A binder for this site on a VRR-NUC domain-containing protein from Hymenobacter faces a chemically mixed surface. Aromatic and aliphatic side chains lie among hydroxyl groups and charges of both signs, so covering the nonpolar parts risks taking water from polar groups that then need new partners. The starting design is a 94-residue minibinder that meets this surface mainly with its third and fourth helices. All structures and outcomes here are computed, and only experiments could confirm them.

Target sequence: MSFLPETEKQRESRLQSTCHTWFHNELCSLPEFQHLRGLGFMIHNDGAKSALTAALDTSRGLIPGIPDWFLSVPCSSPFGTSYHGFYFEFKVGKNKLSPIQSKRIEQLRAMGYKVAVVDNFEHYKELIMDYLNSPKLPESNPLRLGA

Starting binder: MSEEEFAEKHKDKLIELGLSEELAKFLMREAYKVAKQQLGRGPNEQAVRLAMDRGYDSPKFSKEKRKLLKENQEKVKEKLSEPVEERREELRKE

Predicted starting complex, target first:
């Protein structure tokens, strides 16, 4: 059987590719944003592998539940919250965050990272543009959660 | 008080600004959660801003609702401030 329906996971992958391609190739080709090229990238967390390969990936630091994509650029939100960077999780259809994804998102937010779950390209673009166009406030920091 | 009781108690503060009941309750539920997450970790205003970020970032709401939130952000922040502080005070007594 050479033709199969696209799965929700495949649709999420296509959404992520569309978003990344726009960020990397289109947005970061504009003079205002050229210095950000390479700072938005996927976080590889693909587990369809042999038990030995999976164990090796884990030993090298693969962590369950980390969001799919990261922008390593500190900015503020439109409402004035300062963040160290911006993670994106892509979900389509009726897919929900798994318990480990939800736990990791809470953990990242507590450490001063912005995290959004998006299900379409236009929403992703809106959030990116609002984030990058918000001035970084001097001396403003997300709280550190260390002791 | 429970998260849902908190949202019901305070939702009208945001509905009077023109936010839908769904968005108003969502923001108050996020404020409830953030109040605990931020207890002892920053000023009340920071928790309020975090609650607003979560509403704005949610795929559950239309671009029109996000625009409304952004355009009225100072009034929304004002209406969230007392509820967040009330919840933080409740948590300090536990």
């Amino acid at each position: 059987m050479s033709f199969l329906p696209e799965t929700e996971k495949q649709r999420e992958s296509r959404l992520q590719s569309t978003c990344h391609t726009w960020f990397h190739n289109e947005l970061c080709s504009l003079p205002e944003f050229q210095h950000l090229r390479g700072l938005g990238f996927m976080i590889h967390n693909d587990g369809a592998k042999s038990a030995l390969t999976a164990a090796l990936d884990t030993s090298r630091g693969l962590i369950p539940g980390i969001p799919d994509w990261f922008l390593s650029v500190p900015c503020s939100s439109p409402f004035g919250t300062s963040y160290h960077g911006f993670y994106f999780e892509f979900k389509v259809g009726k897919n929900k965050l798994s318990p480990i994804q939800s736990k990791r998102i809470e953990q990242l937010r507590a450490m001063g990272y912005k995290v959004a779950v998006v299900d379409n390209f236009e929403h992703y673009k809106e959030l990116i543009m609002d984030y990058l166009n918000s001035p970084k406030l001097p001396e403003s920091n997300p709280l550190r959660l260390g002791a | 008080m429970s998260e849902e009781e908190f949202a019901e108690k305070h939702k009208d503060k945001l509905i009077e600004l023109g936010l839908s009941e769904e968005l108003a309750k969502f923001l108050m539920r996020e404020a409830y959660k953030v109040a605990k997450q931020q207890l002892g970790r920053g000023p009340n205003e920071q928790a309020v801003r975090l609650a607003m970020d979560r509403g704005y970032d949610s795929p559950k709401f239309s671009k029109e609702k996000r625009k409304l939130l952004k355009e009225n952000q100072e009034k929304v922040k004002e209406k969230l401030s007392e509820p967040v502080e009330e919840r933080r005070e409740e948590l300090r007594k536990e």

Each mutant is made from the running best, initially the starting design, and is compared with it.

## Mutant 1: Q46F+K77Y

Q46F+K77Y ranks far worse. Binder Gln46, in helix 3, has no persistent target contact, and phenylalanine there only grazes target Thr81. In helix 4, binder Lys77 lies against target Phe79 and hydrogen-bonds to its backbone, whereas tyrosine does neither. Binder Arg49 also loses contact with target Phe79 and Gly80. The two rings add almost no contact, but their individual effects cannot be separated.

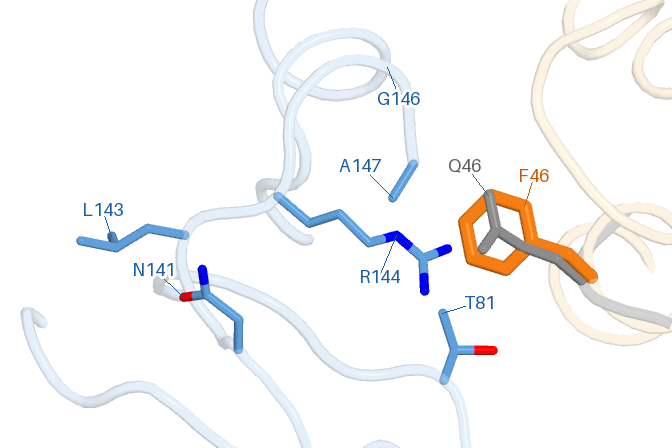
Q46F near target Thr81 and Arg144, with the old side chain in gray, the new one in orange and target residues in blue. Throughout, dashed lines are the polar contacts of just the one model drawn; only those that persist from model to model count as bonds in the text.

## Mutant 2: R66W

R66W also ranks far worse. Binder Arg66, in helix 4, rests against target His123 and forms a salt bridge with target Glu126. The tryptophan mutant cannot be placed reliably on the target, plausibly because a rigid, neutral ring supplies neither arginine's charge nor its flexible reach.

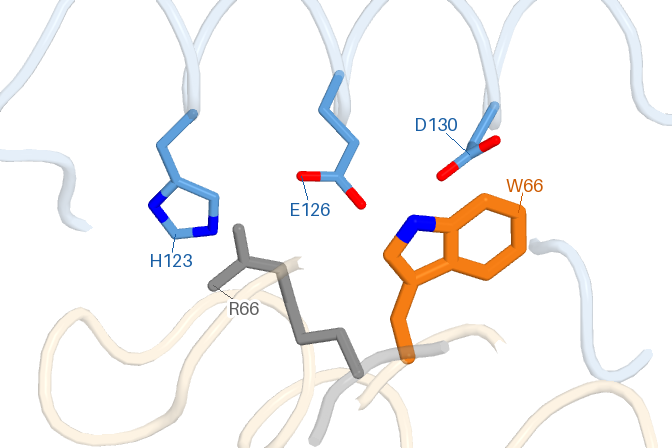
R66W laid onto the earlier design's pose, with target His123, Glu126 and Asp130.

## Mutant 3: L50E

With L50E, the design ranks better. Binder Leu50, in helix 3, sits against target Thr81 and Tyr83; glutamate only brushes these residues and target Arg109. An acid may suit this spot because target Arg109 is otherwise close to a like charge, binder Arg54. This mutant becomes the running best.

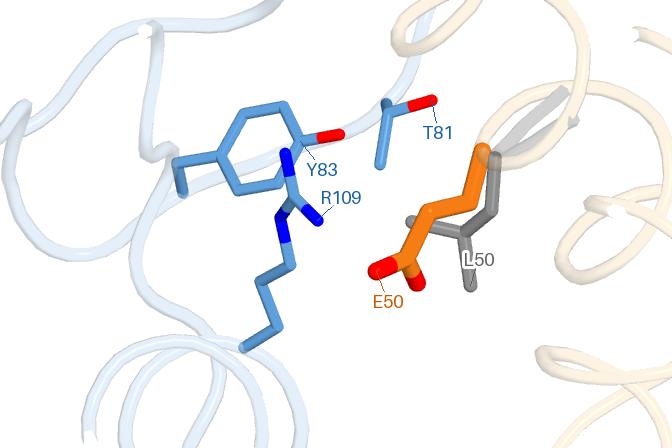
L50E beside target Thr81, Tyr83 and Arg109.

## Mutant 4: P59T+Q73I

The pair P59T+Q73I ranks far worse. Binder Pro59, in the loop between helices 3 and 4, contacts target Val117, while threonine instead meets target Val118, Asp119 and His123. In helix 4, isoleucine keeps binder Gln73's contact with target Phe79. Binder Lys70 replaces Lys77 against that ring, and binder Asp53 gains a salt bridge with target Lys114. These exchanges do not explain so large a drop, and either edit could contribute.

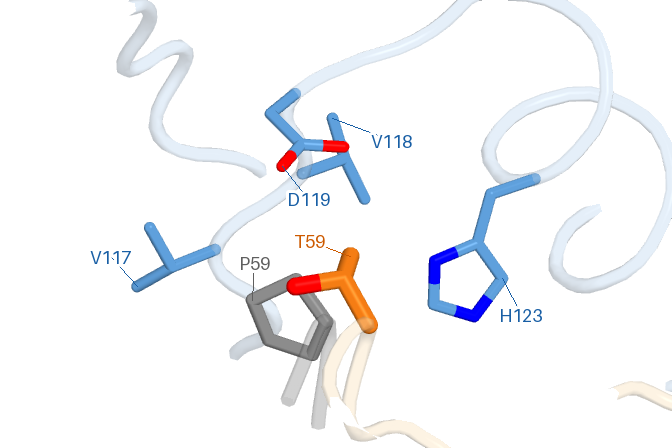
P59T with target Val117, Val118, Asp119 and His123.

## Mutant 5: G40D

G40D ranks worse. Neither glycine nor aspartate at this binder loop position holds a target contact, and the only interface change brings binder Lys70 against target Phe79. The loop may need a backbone shape that glycine adopts more easily.

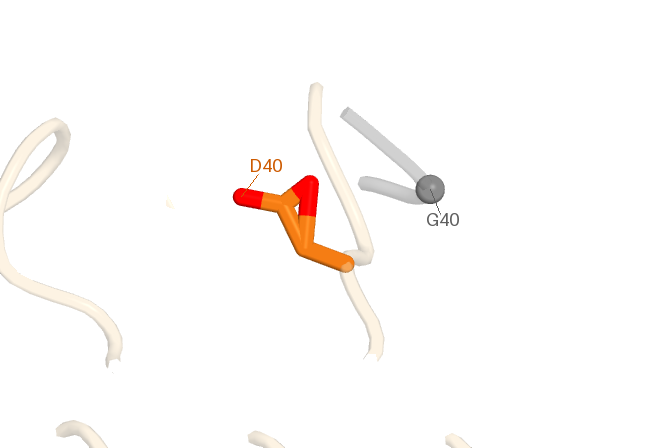
G40D, with no target residue close enough to be drawn.

## Mutant 6: P59L+Q73I

Combining P59L+Q73I gives a design that ranks far worse. The running best sets binder Pro59 against target Val117 and binder Gln73 against target Phe79, but this mutant's binding position is uncertain. Both new side chains are nonpolar, so matching nonpolar neighbors appears insufficient. Because Q73I is again present, the loop edit is not isolated.

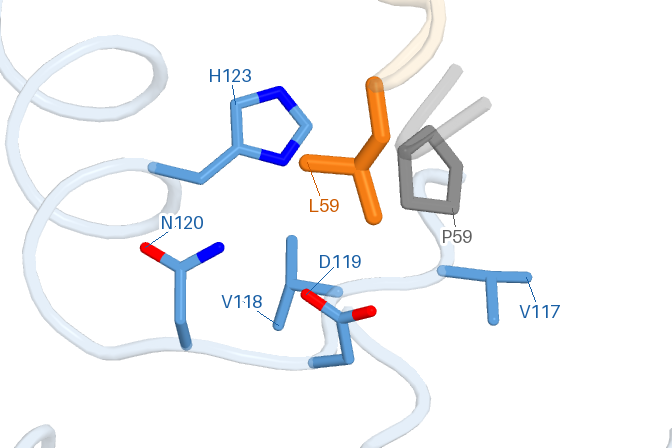
P59L near target Val117, Asp119 and His123.

## Mutant 7: M52Y

M52Y ranks far worse. Binder Met52, in helix 3, lies against target Phe79, and tyrosine fails to keep that contact. Binder Tyr56 also leaves the ring, and binder Asp53 loses its hydrogen bond to target Ser77 and its packing with target Tyr83. Binder Arg49 does gain contact with target Thr81. Flexible methionine probably fits around the ring in a way that bulkier tyrosine cannot.

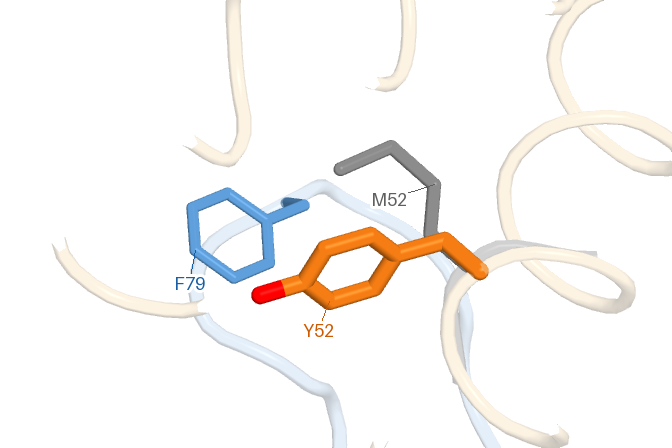
M52Y beside target Phe79.

## Mutant 8: K63N

The K63N mutant ranks worse. Binder Lys63, in helix 4, makes only glancing contact with target Glu126, as does asparagine, and binder Lys77 loses its packing with target Phe79. Removing a positive charge near the target's glutamate may cost some attraction even without a salt bridge.

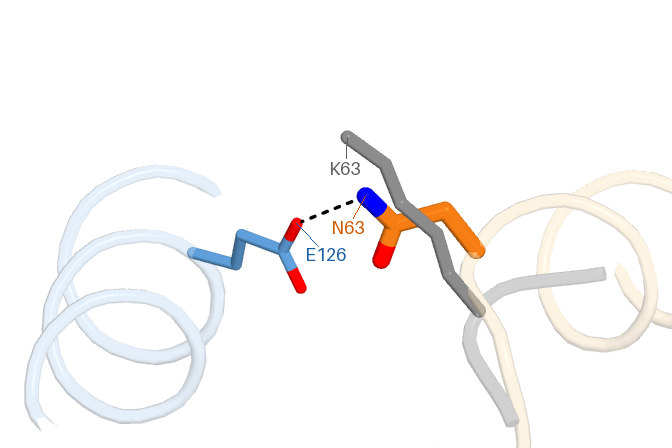
K63N near target Glu126.

## Mutant 9: P59S

On its own, P59S ranks far worse. Replacing the binder proline that contacts target Val117 leaves no trustworthy model of the complex, so a change here can be damaging without Q73I. Proline's ring may both restrain the loop and supply a compact nonpolar surface, a combination that serine, threonine and leucine all lack.

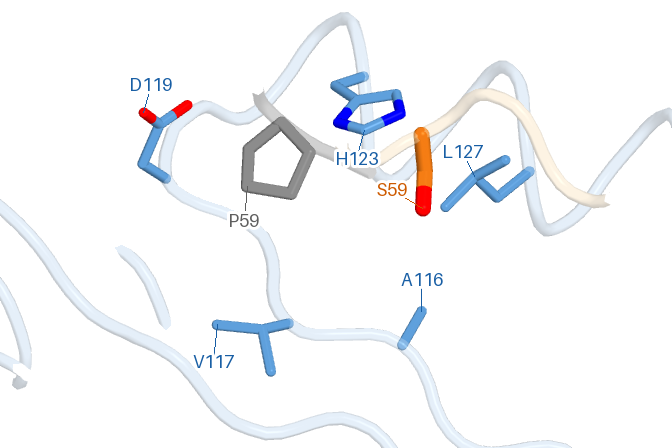
P59S laid onto the earlier design's pose, with target Val117, Asp119 and His123.

## Mutant 10: L69E+Q73E

L69E+Q73E ranks far worse. Binder Leu69 and Gln73, a turn apart in helix 4, both lie against target Phe79. With glutamates in their place, no dependable binding arrangement emerges. Burying carboxylates against a nonpolar ring is probably costly, although neither edit is tested alone.

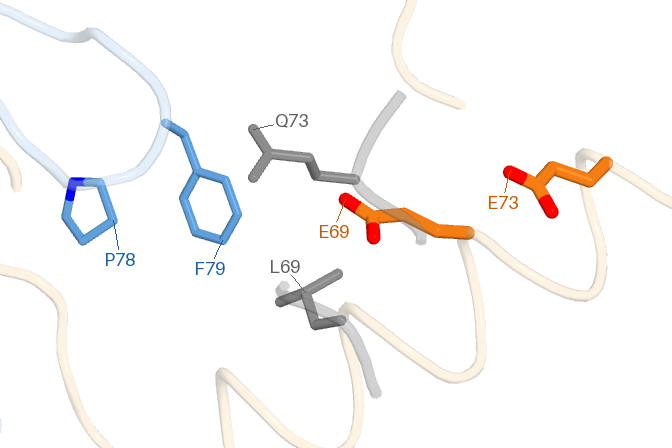
L69E+Q73E laid onto the earlier design's pose, with target Pro78 and Phe79.

## Mutant 11: R66L

Introducing R66L yields a mutant that ranks far worse. Leucine keeps neither binder Arg66's salt bridge with target Glu126 nor its contact with target His123. Binder Asp57 and Pro59 now engage that histidine, but binder Tyr56 loses target Leu127 and Asp130. Together with R66W, this suggests that the position needs a long, positively charged side chain.

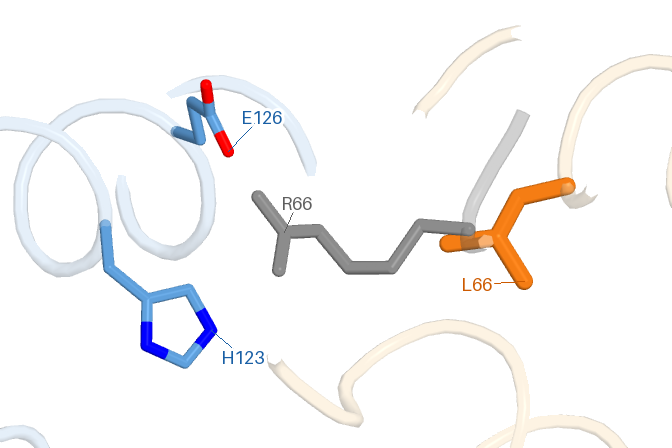
R66L with target His123 and Glu126.

## Mutant 12: E50A

E50A ranks worse. Binder Glu50 lightly contacts target Thr81, Tyr83 and Arg109, whereas alanine just reaches the threonine. Since glutamate outranks both leucine and alanine, its advantage probably comes from the acidic group and not simply from removing leucine's bulk.

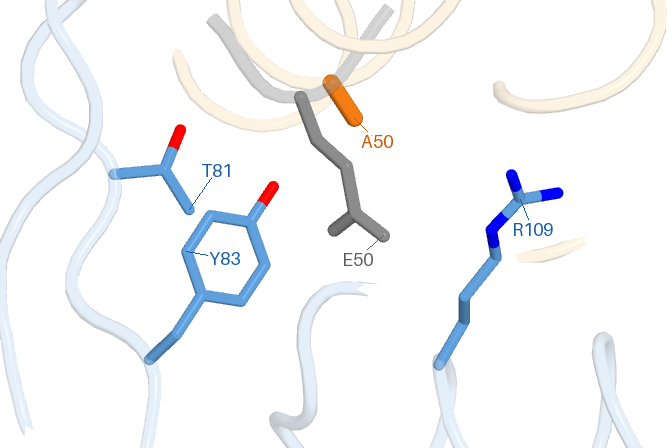
E50A beside target Thr81, Tyr83 and Arg109.

## Mutant 13: S2D+V76I

S2D+V76I ranks better. Neither binder position, one in the N-terminal loop and the other in helix 4, holds a target contact before or after. Elsewhere, binder Gln37 reaches target Ala110, binder Asp53 forms a salt bridge with target Lys114, and the backbone of binder Tyr56 hydrogen-bonds to target His123. Packing is lost between binder Tyr56 and target Asp130, and between binder Lys77 and target Phe79. The benefit appears indirect and cannot be assigned to either edit. Both are carried forward in the new running best.

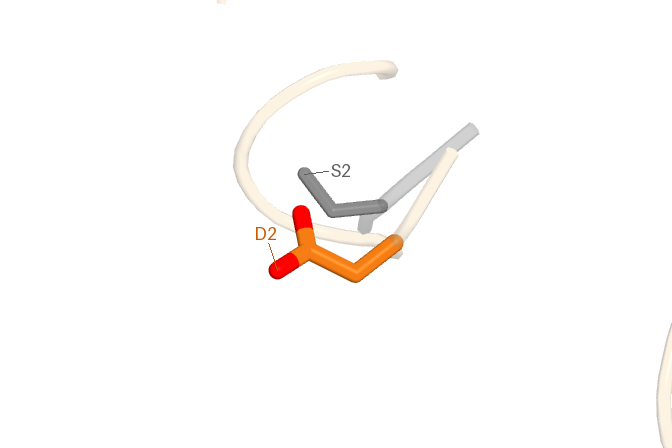
S2D, with no target residue near enough to be shown.

## Mutant 14: D53E

Despite conserving charge, D53E ranks far worse. Binder Asp53, in helix 3, hydrogen-bonds to target Ser77, Thr81 and Tyr83, contacts target Phe79 and pairs with target Lys114. Glutamate keeps these interactions except the hydrogen bond to the tyrosine. Binder Tyr56 regains packing with target Asp130, but binder Gln37 leaves target Ala110, binder Arg49 leaves target Phe79, and binder Asp57 loses its backbone hydrogen bond with target Val117. The extra methylene probably shifts the binder enough to disturb these surrounding contacts.

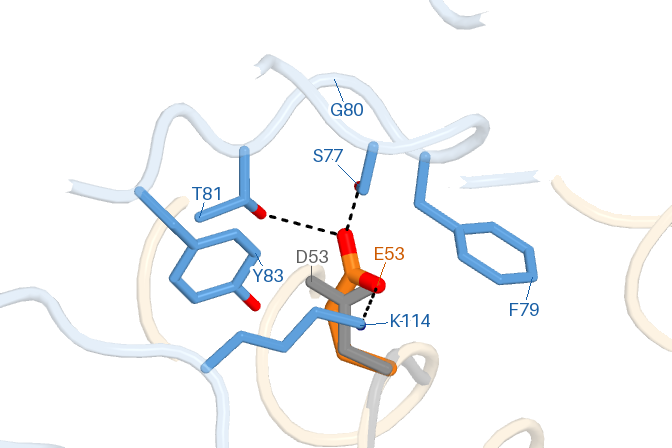
D53E among target Ser77, Phe79, Thr81, Tyr83 and Lys114.

## Mutant 15: K77A

The edit K77A ranks better. Alanine gives up binder Lys77's hydrogen bond to the backbone of target Phe79 and makes no lasting contact itself. Binder Gln73 gains a hydrogen bond to the backbone of target Pro78, while binder Arg49 loses target Gly80 and binder Asp53 loses its bond to target Thr81. A small, helix-favoring residue may let helix 4 settle against the target loop, which tyrosine in mutant 1 might not allow, though the contacts do not establish this. This mutant becomes the running best.

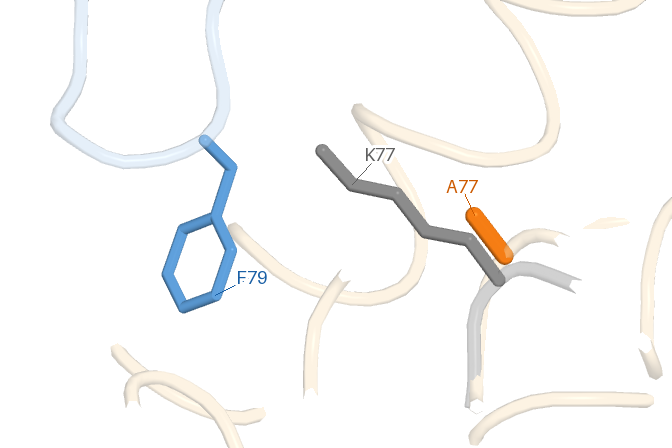
K77A near target Phe79.

## The final design

The best design overall carries S2D+L50E+V76I+K77A and ranks far better than the start. Its interface is predicted with confidence and includes a salt bridge between binder Glu50 and target Arg144.

Final binder: MDEEEFAEKHKDKLIELGLSEELAKFLMREAYKVAKQQLGRGPNEQAVREAMDRGYDSPKFSKEKRKLLKENQEKIAEKLSEPVEERREELRKE

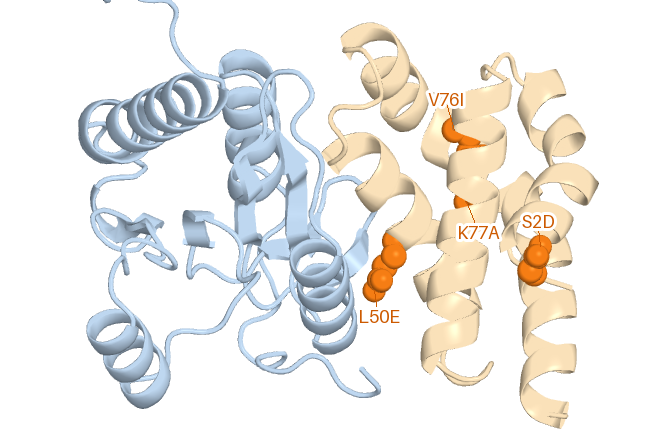
The final complex, with the target in pale blue, the binder in pale orange and side chains that differ from the start as orange spheres.

## What this target wants

The predictions favor surrounding target Phe79 with nonpolar surface, supplied by binder Met52, Tyr56 and Leu69 and the aliphatic portions of Arg49, Lys70 and Gln73. Beside this ring, they favor a short acid at binder position 53, reaching target Ser77, Tyr83 and Lys114. Binder Asp57 also pairs with that lysine and bonds to the backbone of target Val117, where proline is the preferred neighbor at binder position 59.

Charge matching carries much of the remaining modelled interface. Binder Glu50 suits the region of target Arg109 and Arg144, while binder Arg66, Lys63 and Lys70 complement target Glu126 and Asp130, which also hydrogen-bond with binder Tyr56. Alanine is favored over lysine at binder position 77, and Asp2 and Ile76 are supported only as a pair.

The predictions argue against tyrosine at binder position 52, a longer acid at 53, paired acids at 69 and 73, neutral replacements at 63 or 66, and giving up the binder's Gly40 or Pro59.